# Designing a minibinder for an MD-2-related protein

An exposed strand poses two chemical problems for a binder: its backbone needs precisely aligned hydrogen-bond partners, while its nonpolar side chains need a cover of matching shape. The site considered here, on the MD-2-related lipid-recognition domain-containing protein of *Chironomus riparius*, combines strands with loops rich in polar groups.

Target sequence: MKTISCDMYKPSFTKVVSNSFCEINQITVDGCDPNKTWCYIPRGTNATIKVEFVPHFCSRHVSMDMHVQLGSNKFNISKHIDNEACKFMTCPVESFIKNEYKYTDTISRNLPKGMYLALFVMREDINPKCCFGIKVGIN

Starting 65-residue minibinder: MSAKEKLRKLIKSGKHAASIAILLAQLSGNPESRSFEDPEDVIEFAAKSDNFEKIVEKVIKEIKQ

Here is the predicted structure of the unmutated complex.
């Protein structure tokens, strides 16, 4: 796989990750302190991410991809999430209208423990439009 | 059934695919940075290891706990 198009590898991943098509206002994860760098989630529990953003594009439909990094290895795990982003946010996407992506999934009991960098990439067809990342400690 | 076939069956059962891929990559011990587009890619990478069958047994044991 080629490099992820977002700035996942910047040393100071913050709660705002923007590119030319989005302004990311806030990222929260239920049960995690927004002021901490790492969000610790027990395996076998639900995790809910909420992302407030302002799109700088219009689209009838967008998809969500997910990538994780553990140590030196990177994994595209998009096949293991529901990629229909419009189920979890307002579609159509309207330029300069605030939107919220809210997604809940269960962290598998079999997911290896570790410190993960998780990157979400919202795309219109094949074109990445927004991306945001979090640092997740899996226990 | 071969070690590859056992892993593919577990991945196709659906609930474990990301966990299997990540665990298999960890146990295979390659120091170089890798990017995996698909869980199946991890199987082919791991299959190059001399101890692949032992690794597969360990993965299956971890998943079934």
């Amino acid at each position: 796989m080629k490099t992820i198009s977002c700035d996942m590898y910047k040393p100071s991943f913050t709660k705002v990750v923007s590119n030319s098509f989005c302004e990311i206002n806030q990222i929260t994860v239920d049960g995690c302190d927004p002021n901490k760098t790492w969000c610790y989630i027990p395996r076998g529990t639900n995790a809910t991410i909420k992302v407030e953003f302002v799109p700088h594009f219009c689209s009838r439909h967008v998809s969500m991809d997910m990538h994780v990094q553990l140590g030196s290895n990177k994994f595209n795990i998009s096949k293991h999430i529901d990629n229909e982003a419009c189920k979890f946010m307002t579609c159509p996407v309207e330029s300069f209208i605030k939107n919220e992506y809210k997604y809940t999934d269960t962290i598998s009991r079999n997911l290896p423990k570790g410190m993960y960098l998780a990157l979400f990439v919202m795309r219109e067809d094949i074109n990445p439009k927004c991306c945001f990342g979090i640092k997740v400690g899996i226990n | 059934m071969s070690a590859k076939e056992k892993l593919r069956k577990l991945i196709k059962s659906g609930k474990h695919a990301a966990s299997i891929a990540i665990l298999l990559a960890q146990l295979s011990g390659n120091p170089e940075s890798r990017s995996f587009e698909d869980p199946e890619d991890v199987i082919e990478f791991a299959a190059k290891s001399d101890n692949f069958e032992k690794i597969v047994e360990k993965v299956i044991k971890e998943i079934k706990q």

All structures and effects on binding were computed, so they are plausible estimates rather than measurements. Each variant was built from the running best and compared with it. Residues belong to the binder unless assigned to the target.

Initially, Arg34 and Phe36 in the binder's strand paired with the backbone of target Ser72, Lys74 and Asn76. Ile22 and Ala25 in helix 2 joined Phe36 and Val42 around target Phe75.

## Methionine in place of Glu32 and Arg34, alanine in place of Ser33

Under these edits, the predicted interface became far weaker. Loop residue Ser33 and strand residue Arg34 had hydrogen-bonded to target Ser72, which Glu32 only grazed. The variant could not be placed reliably, leaving the cause unresolved, and the starting design was kept.

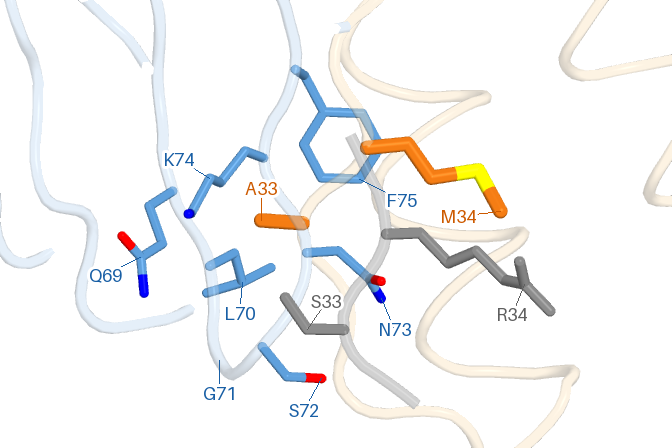
Methionine in place of Arg34 and alanine in place of Ser33, overlaid on the earlier pose near target Ser72 and Lys74, with old side chains gray, new ones orange and target residues blue. These views use one predicted model apiece and draw its polar contacts as dashes; some don't hold up in repeat predictions, and the text doesn't count them.

## Aspartate in place of His16, proline in place of Ala18

Once these edits were in the sequence, predicted affinity was far higher. In the loop before helix 2, His16 had hydrogen-bonded to target Asn110; Asp16 also reached target Ser108. Pro18 kept alanine's contacts with target Ile77 and His80. Lys64 gained a backbone hydrogen bond to target Asn110, while Ser19 lost its bond to that residue.

A carboxylate suits hydroxyl and amide donors, and proline may have steadied the start of the helix, but neither edit was tested alone. Both were carried forward.

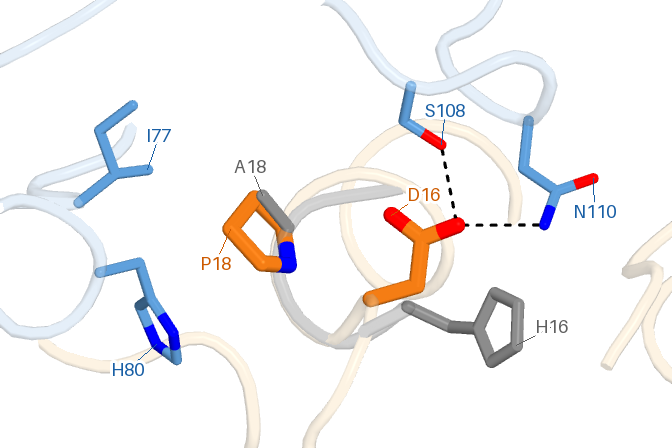
Aspartate in place of His16 and proline in place of Ala18, with target Ile77, His80, Ser108 and Asn110.

## Aspartate in place of Ala17, lysine in place of Arg34, threonine in place of Val42

The computed effect was strongly unfavorable for binding. Asp17 gained a hydrogen bond to target Ser108, and Lys34 preserved the strand pairing. In helix 3, however, Thr42 retained little of valine's contact with target Phe75, and Asp38 lost its salt bridge to target Lys79. A hydroxyl may have suited the aromatic patch less well than a methyl group.

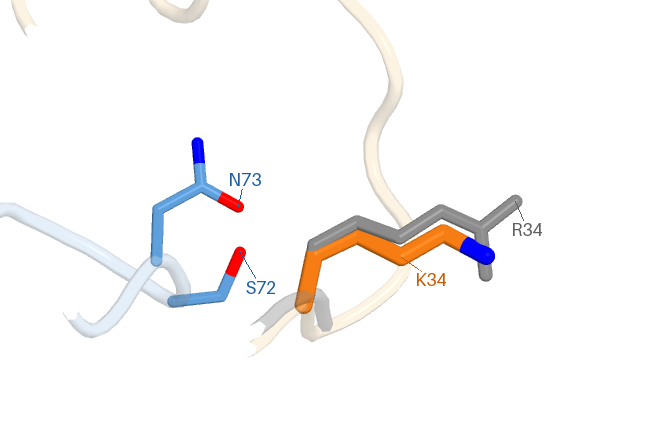
Lysine in place of Arg34, with target Ser72 and Asn73.

## Glycine in place of Ser19 and Ser35, methionine in place of Arg34

This variant was expected to bind far less avidly than the running best. Ser19 and Ser35 had hydrogen-bonded to the backbone of target Leu111 and Ser12, respectively, and Arg34 had paired with the target strand. No dependable pose emerged, though the flexible glycines may have loosened both helix and strand.

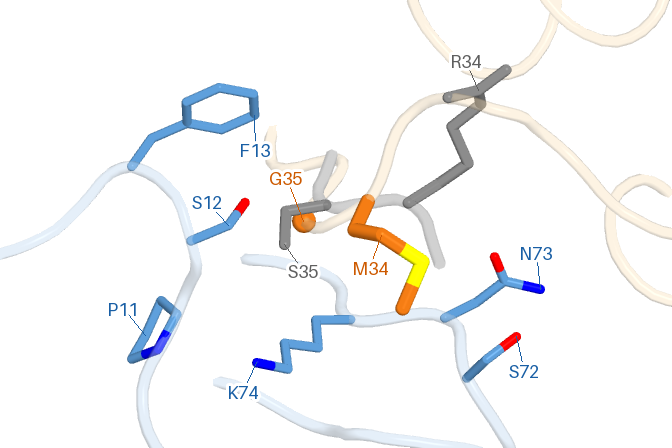
Methionine in place of Arg34 and glycine in place of Ser35, overlaid on the earlier pose near target Ser12 and Lys74.

## Glutamate in place of Asp16, glycine in place of Ser19, tyrosine in place of Glu37

With these edits, the modelled interface became much weaker. Glu16 kept aspartate's partners, but Gly19 lost serine's hydrogen bond to target Leu111, and loop residue Tyr37 lost glutamate's bond to target Asn76. The Lys64 bond also disappeared. These polar losses plausibly added up.

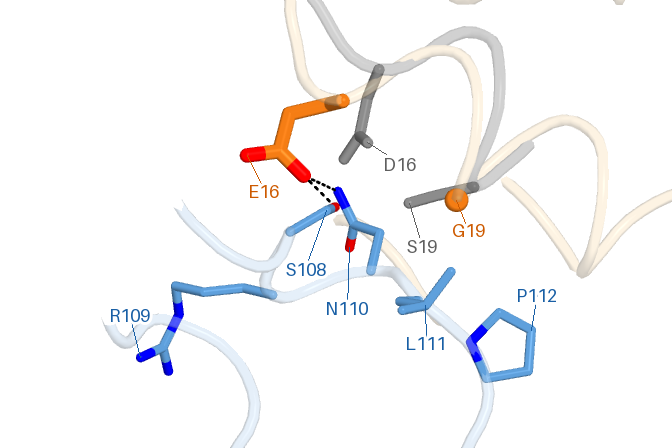
Glutamate in place of Asp16 and glycine in place of Ser19, with target Ser108, Asn110 and Leu111.

## Leucine in place of Ala17, histidine in place of Leu23

Once this pair was in helix 2, predicted affinity was lower. The old residues had only brushed the target, whereas Leu17 rested against target His80, and His23 met target Pro112 and hydrogen-bonded to target Asn110. Apart from the loss of the Lys64 bond, the contacts offered little explanation.

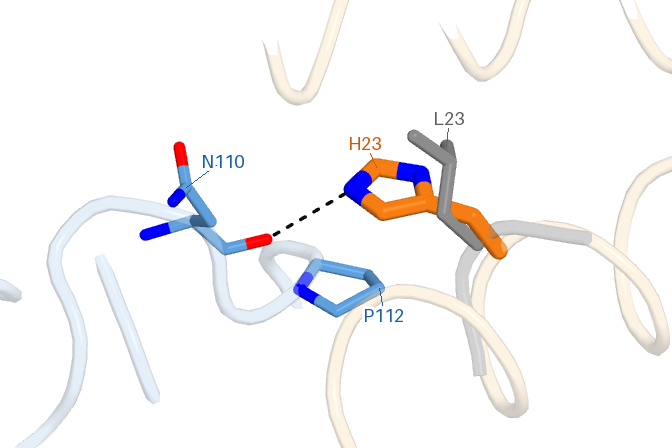
Histidine in place of Leu23, with target Asn110 and Pro112.

## Proline in place of Ala21, lysine in place of Phe36

The predicted effect on binding was highly unfavorable. Phe36 had lain against target Asn73 and Phe75, with Ala21 at the fringe of that patch. The new pose was uncertain, but proline within helix 2 could have distorted it, and lysine would be a poor substitute for an aromatic cover.

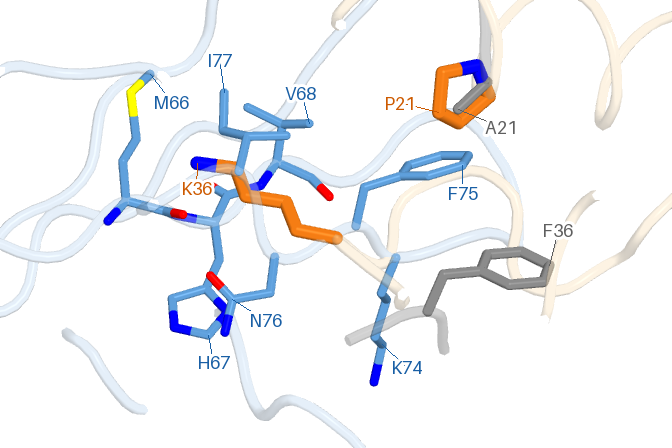
Proline in place of Ala21 and lysine in place of Phe36, overlaid on the earlier pose near target Phe75.

## Proline in place of Asp16, serine in place of Pro18, aspartate in place of Glu37

The variant was predicted to bind much less avidly than the running best. It removed the carboxylate facing target Ser108 and Asn110 and the ring against target Ile77 and His80, and shortened the residue bonded to target Asn76. Without a trustworthy pose, the replacement contacts remained unknown.

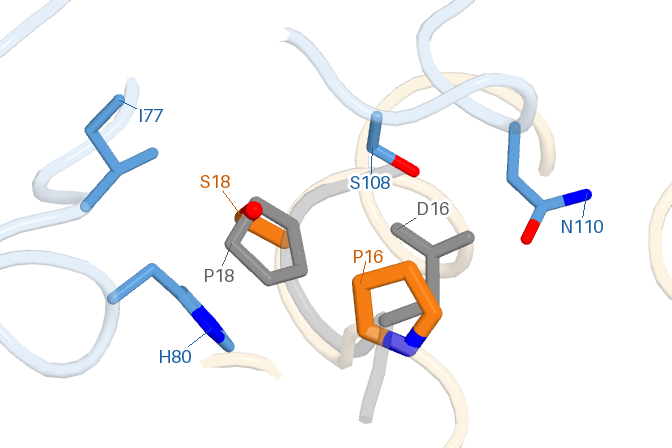
Proline in place of Asp16 and serine in place of Pro18, with target Ile77, His80, Ser108 and Asn110.

## Threonine in place of Ser35, serine in place of Asp38, glutamate in place of Asp41

Under these edits, the predicted interface became stronger. Thr35 exchanged serine's hydrogen bond to target Ser12 for contact with target Lys74, and Asn30 gained a backbone hydrogen bond to target Ser72. Loop residue Ser38 gave up the salt bridge to target Lys79, Asp16 lost its bond to target Asn110, and position 41 in helix 3 still made no lasting contact.

Threonine's branched side chain favors strands and may have offset these losses, although its contribution was not isolated. All three edits were carried forward.

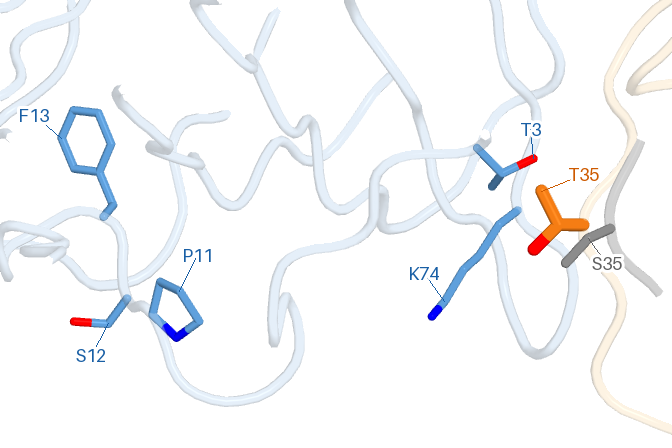
Threonine in place of Ser35, with target Thr3, Ser12 and Lys74.

## Leucine in place of Ala17, aspartate in place of Glu32, serine in place of Lys64

With these edits in the sequence, computed affinity was far lower. Leu17 gained contact with target His80, and Asp32 made a backbone hydrogen bond to target Ser72. Near the binder's end, Ser64 lost lysine's backbone bond to target Asn110, while Asn30 lost its bond to target Asn73. The losses may have outweighed the gains.

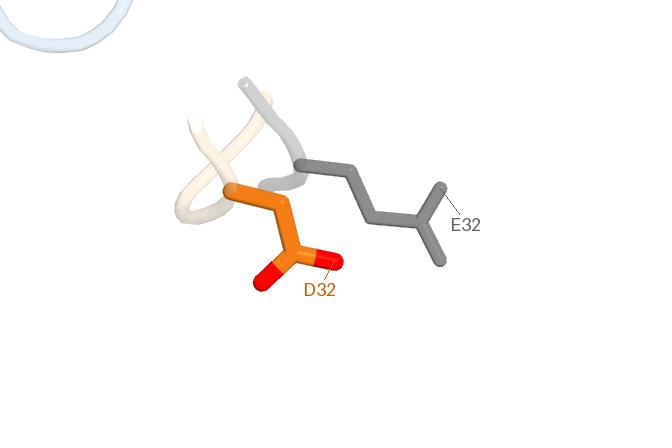
Aspartate in place of Glu32, with no target residue near enough to draw.

## Methionine in place of Leu23, glutamate in place of Gln26

The modelled effect was strongly unfavorable for binding. In helix 2, Leu23 had rested on target Pro112, while Gln26 skimmed target Leu70, Pro112 and Lys113. A charge beside this partly nonpolar surface may have been costly, but the variant's placement was too uncertain to tell.

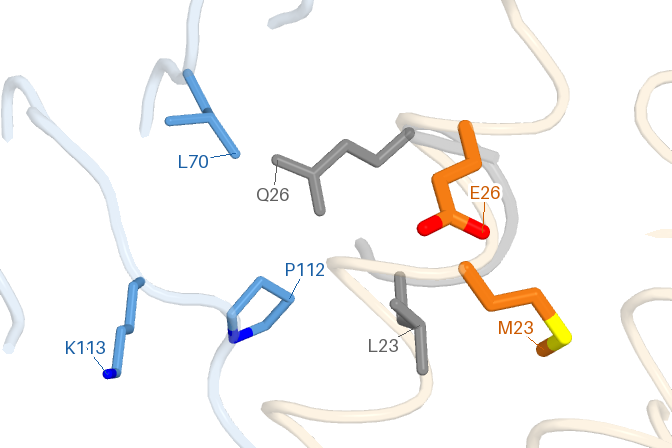
Methionine in place of Leu23 and glutamate in place of Gln26, overlaid on the earlier pose near target Leu70, Pro112 and Lys113.

## Serine in place of Ala17, valine in place of Pro18, phenylalanine in place of Arg34

This variant was expected to bind far less avidly than the running best. Ser17 and Val18 reproduced the earlier contacts, but positions 33 and 34 lost their hydrogen bonds to target Ser72. Frayed strand pairing or the loss of proline's rigidity could have been responsible.

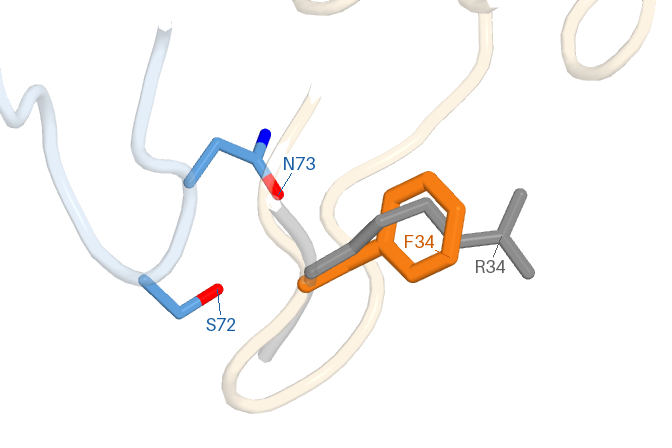
Phenylalanine in place of Arg34, with target Ser72 and Asn73.

## Glutamine in place of Ala21, glutamate in place of Ser33

Under this pair of edits, the computed interface became weaker. The longer Gln21 reached target His80 with a hydrogen bond, but Glu33 lost serine's bond to target Ser72, and the backbone bonds from Asn30 and Lys64 disappeared. A small hydroxyl side chain may have fitted the loop better than glutamate.

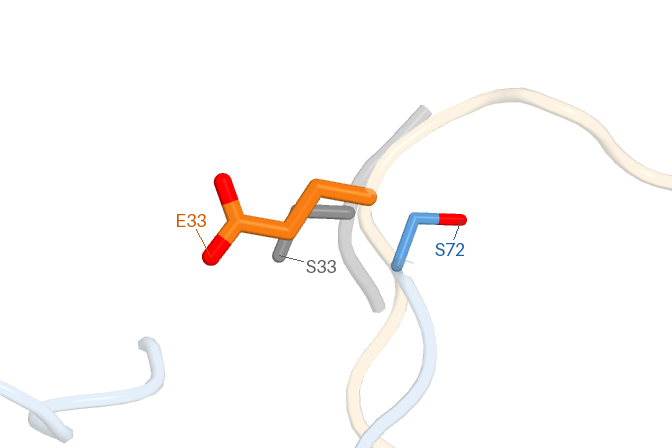
Glutamate in place of Ser33, with target Ser72.

## Tyrosine in place of Ile22, leucine in place of Glu62

Once these edits were present, predicted affinity was much lower. Ile22 had nestled among target Phe75, Pro112 and Tyr116, whereas Glu62 in helix 4 scarcely reached target Asn110. Tyrosine may have been too bulky for that recess, though no reliable pose supported this inference.

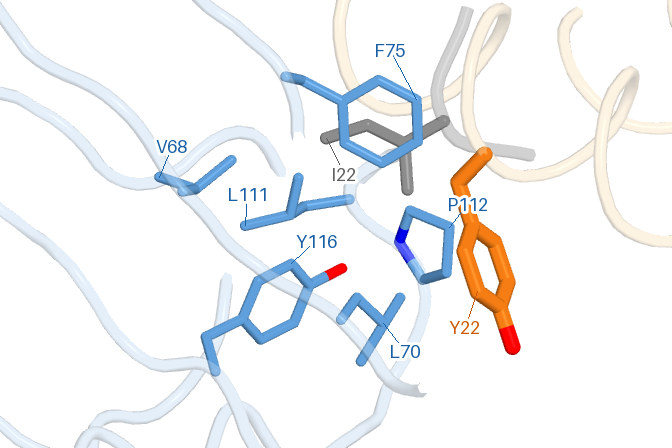
Tyrosine in place of Ile22, with target Phe75, Pro112 and Tyr116.

## Glycine in place of Pro18, valine in place of Leu23

The computed effect on binding was highly unfavorable. Val23 still touched target Pro112, but Gly18 traded proline's packing against target Ile77 and His80 for a backbone hydrogen bond to that histidine. Ser19 lost its bond to target Leu111 and Ile22 its contact with target Tyr116, suggesting that helix 2 sat less snugly.

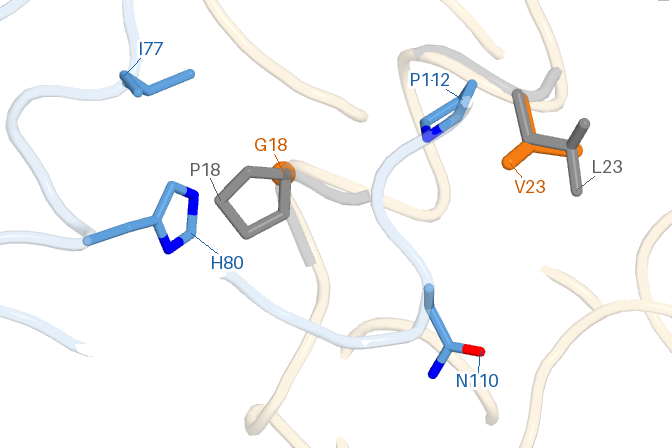
Glycine in place of Pro18 and valine in place of Leu23, with target Ile77, His80 and Pro112.

## Serine in place of Asp16 and Pro18, leucine in place of Ala25

The variant was predicted to bind far less avidly than the running best. Ser16 lost the hydrogen bond to target Ser108. Ser18 engaged target Phe75 and His80 but left target Ile77, and Leu25 met target Leu70 instead of Phe75. Ile63 and Lys64 lost their hold on target Asn110. Despite new contacts elsewhere, the rearranged interface apparently fitted less well.

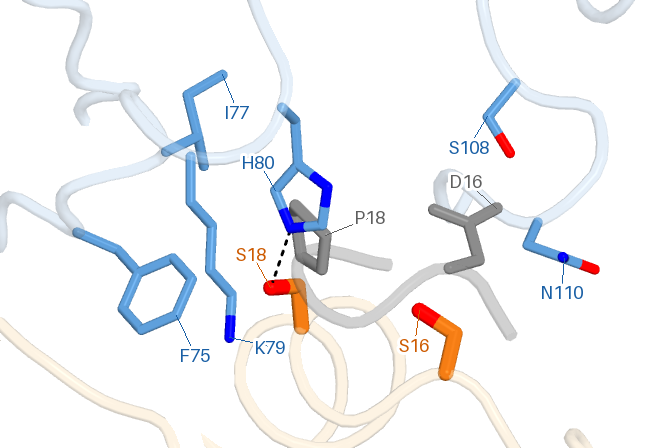
Serine in place of Asp16 and Pro18, with target Phe75, Ile77, His80 and Ser108.

## Phenylalanine in place of Glu32, leucine in place of Phe36, threonine in place of Ile63

Under these edits, the modelled interface became far weaker. Phe32 gained contact with target Asn73, and Thr63 still touched target Asn110. Leu36 stayed against target Phe75 but lost contact with target Asn73 and backbone pairing with target Lys74. Asn30, Ser33 and Arg34 lost their bonds to target Ser72, suggesting that the strand had partly peeled away.

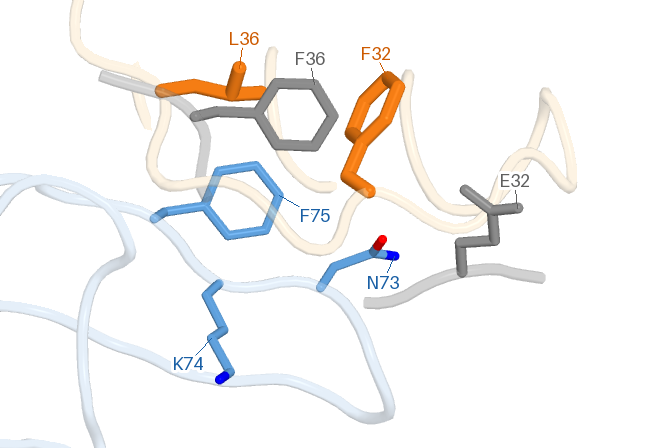
Phenylalanine in place of Glu32 and leucine in place of Phe36, with target Asn73, Lys74 and Phe75.

## What this target wants from a binder

The best design overall carried aspartate in place of His16, proline in place of Ala18, threonine in place of Ser35, serine in place of Asp38 and glutamate in place of Asp41. Its interface was modelled with confidence, and it was predicted to bind far better than the start.

Final sequence: MSAKEKLRKLIKSGKDAPSIAILLAQLSGNPESRTFESPEEVIEFAAKSDNFEKIVEKVIKEIKQ

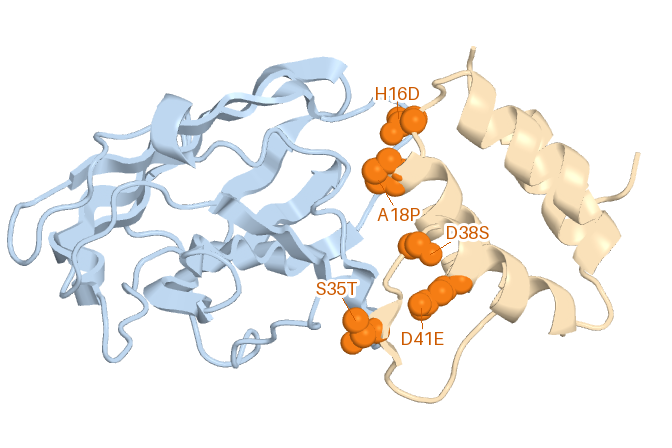
The final complex, with the target pale blue, the binder pale orange and side chains that differ from the start as orange spheres.

The predictions favored a nonpolar cover for target Phe75, built from aromatic Phe36, branched Ile22 and Val42, and small Ala25, with Leu23 against target Pro112. Beside it, they favored intact backbone pairing from positions 34 and 36 to target Ser72, Lys74 and Asn76, supported by Thr35 and by polar Asn30, Ser33 and Glu37.

At the target's loops, they favored a short hydrogen-bond acceptor at binder position 16, rigid proline at 18 and a small hydroxyl at 19, with Ile63 and the Lys64 backbone against target Asn110. The salt bridge to target Lys79 appeared dispensable.

They disfavored variants with glycine in the contacting helix or strand, proline at 21, greater bulk at 22 or 25, or polar residues at 36 or 42. Because edits always came in groups, these preferences remain inferences. Across the variants, new contacts generally failed to improve predicted binding when the strand pairing or the hold of Lys64 on target Asn110 gave way.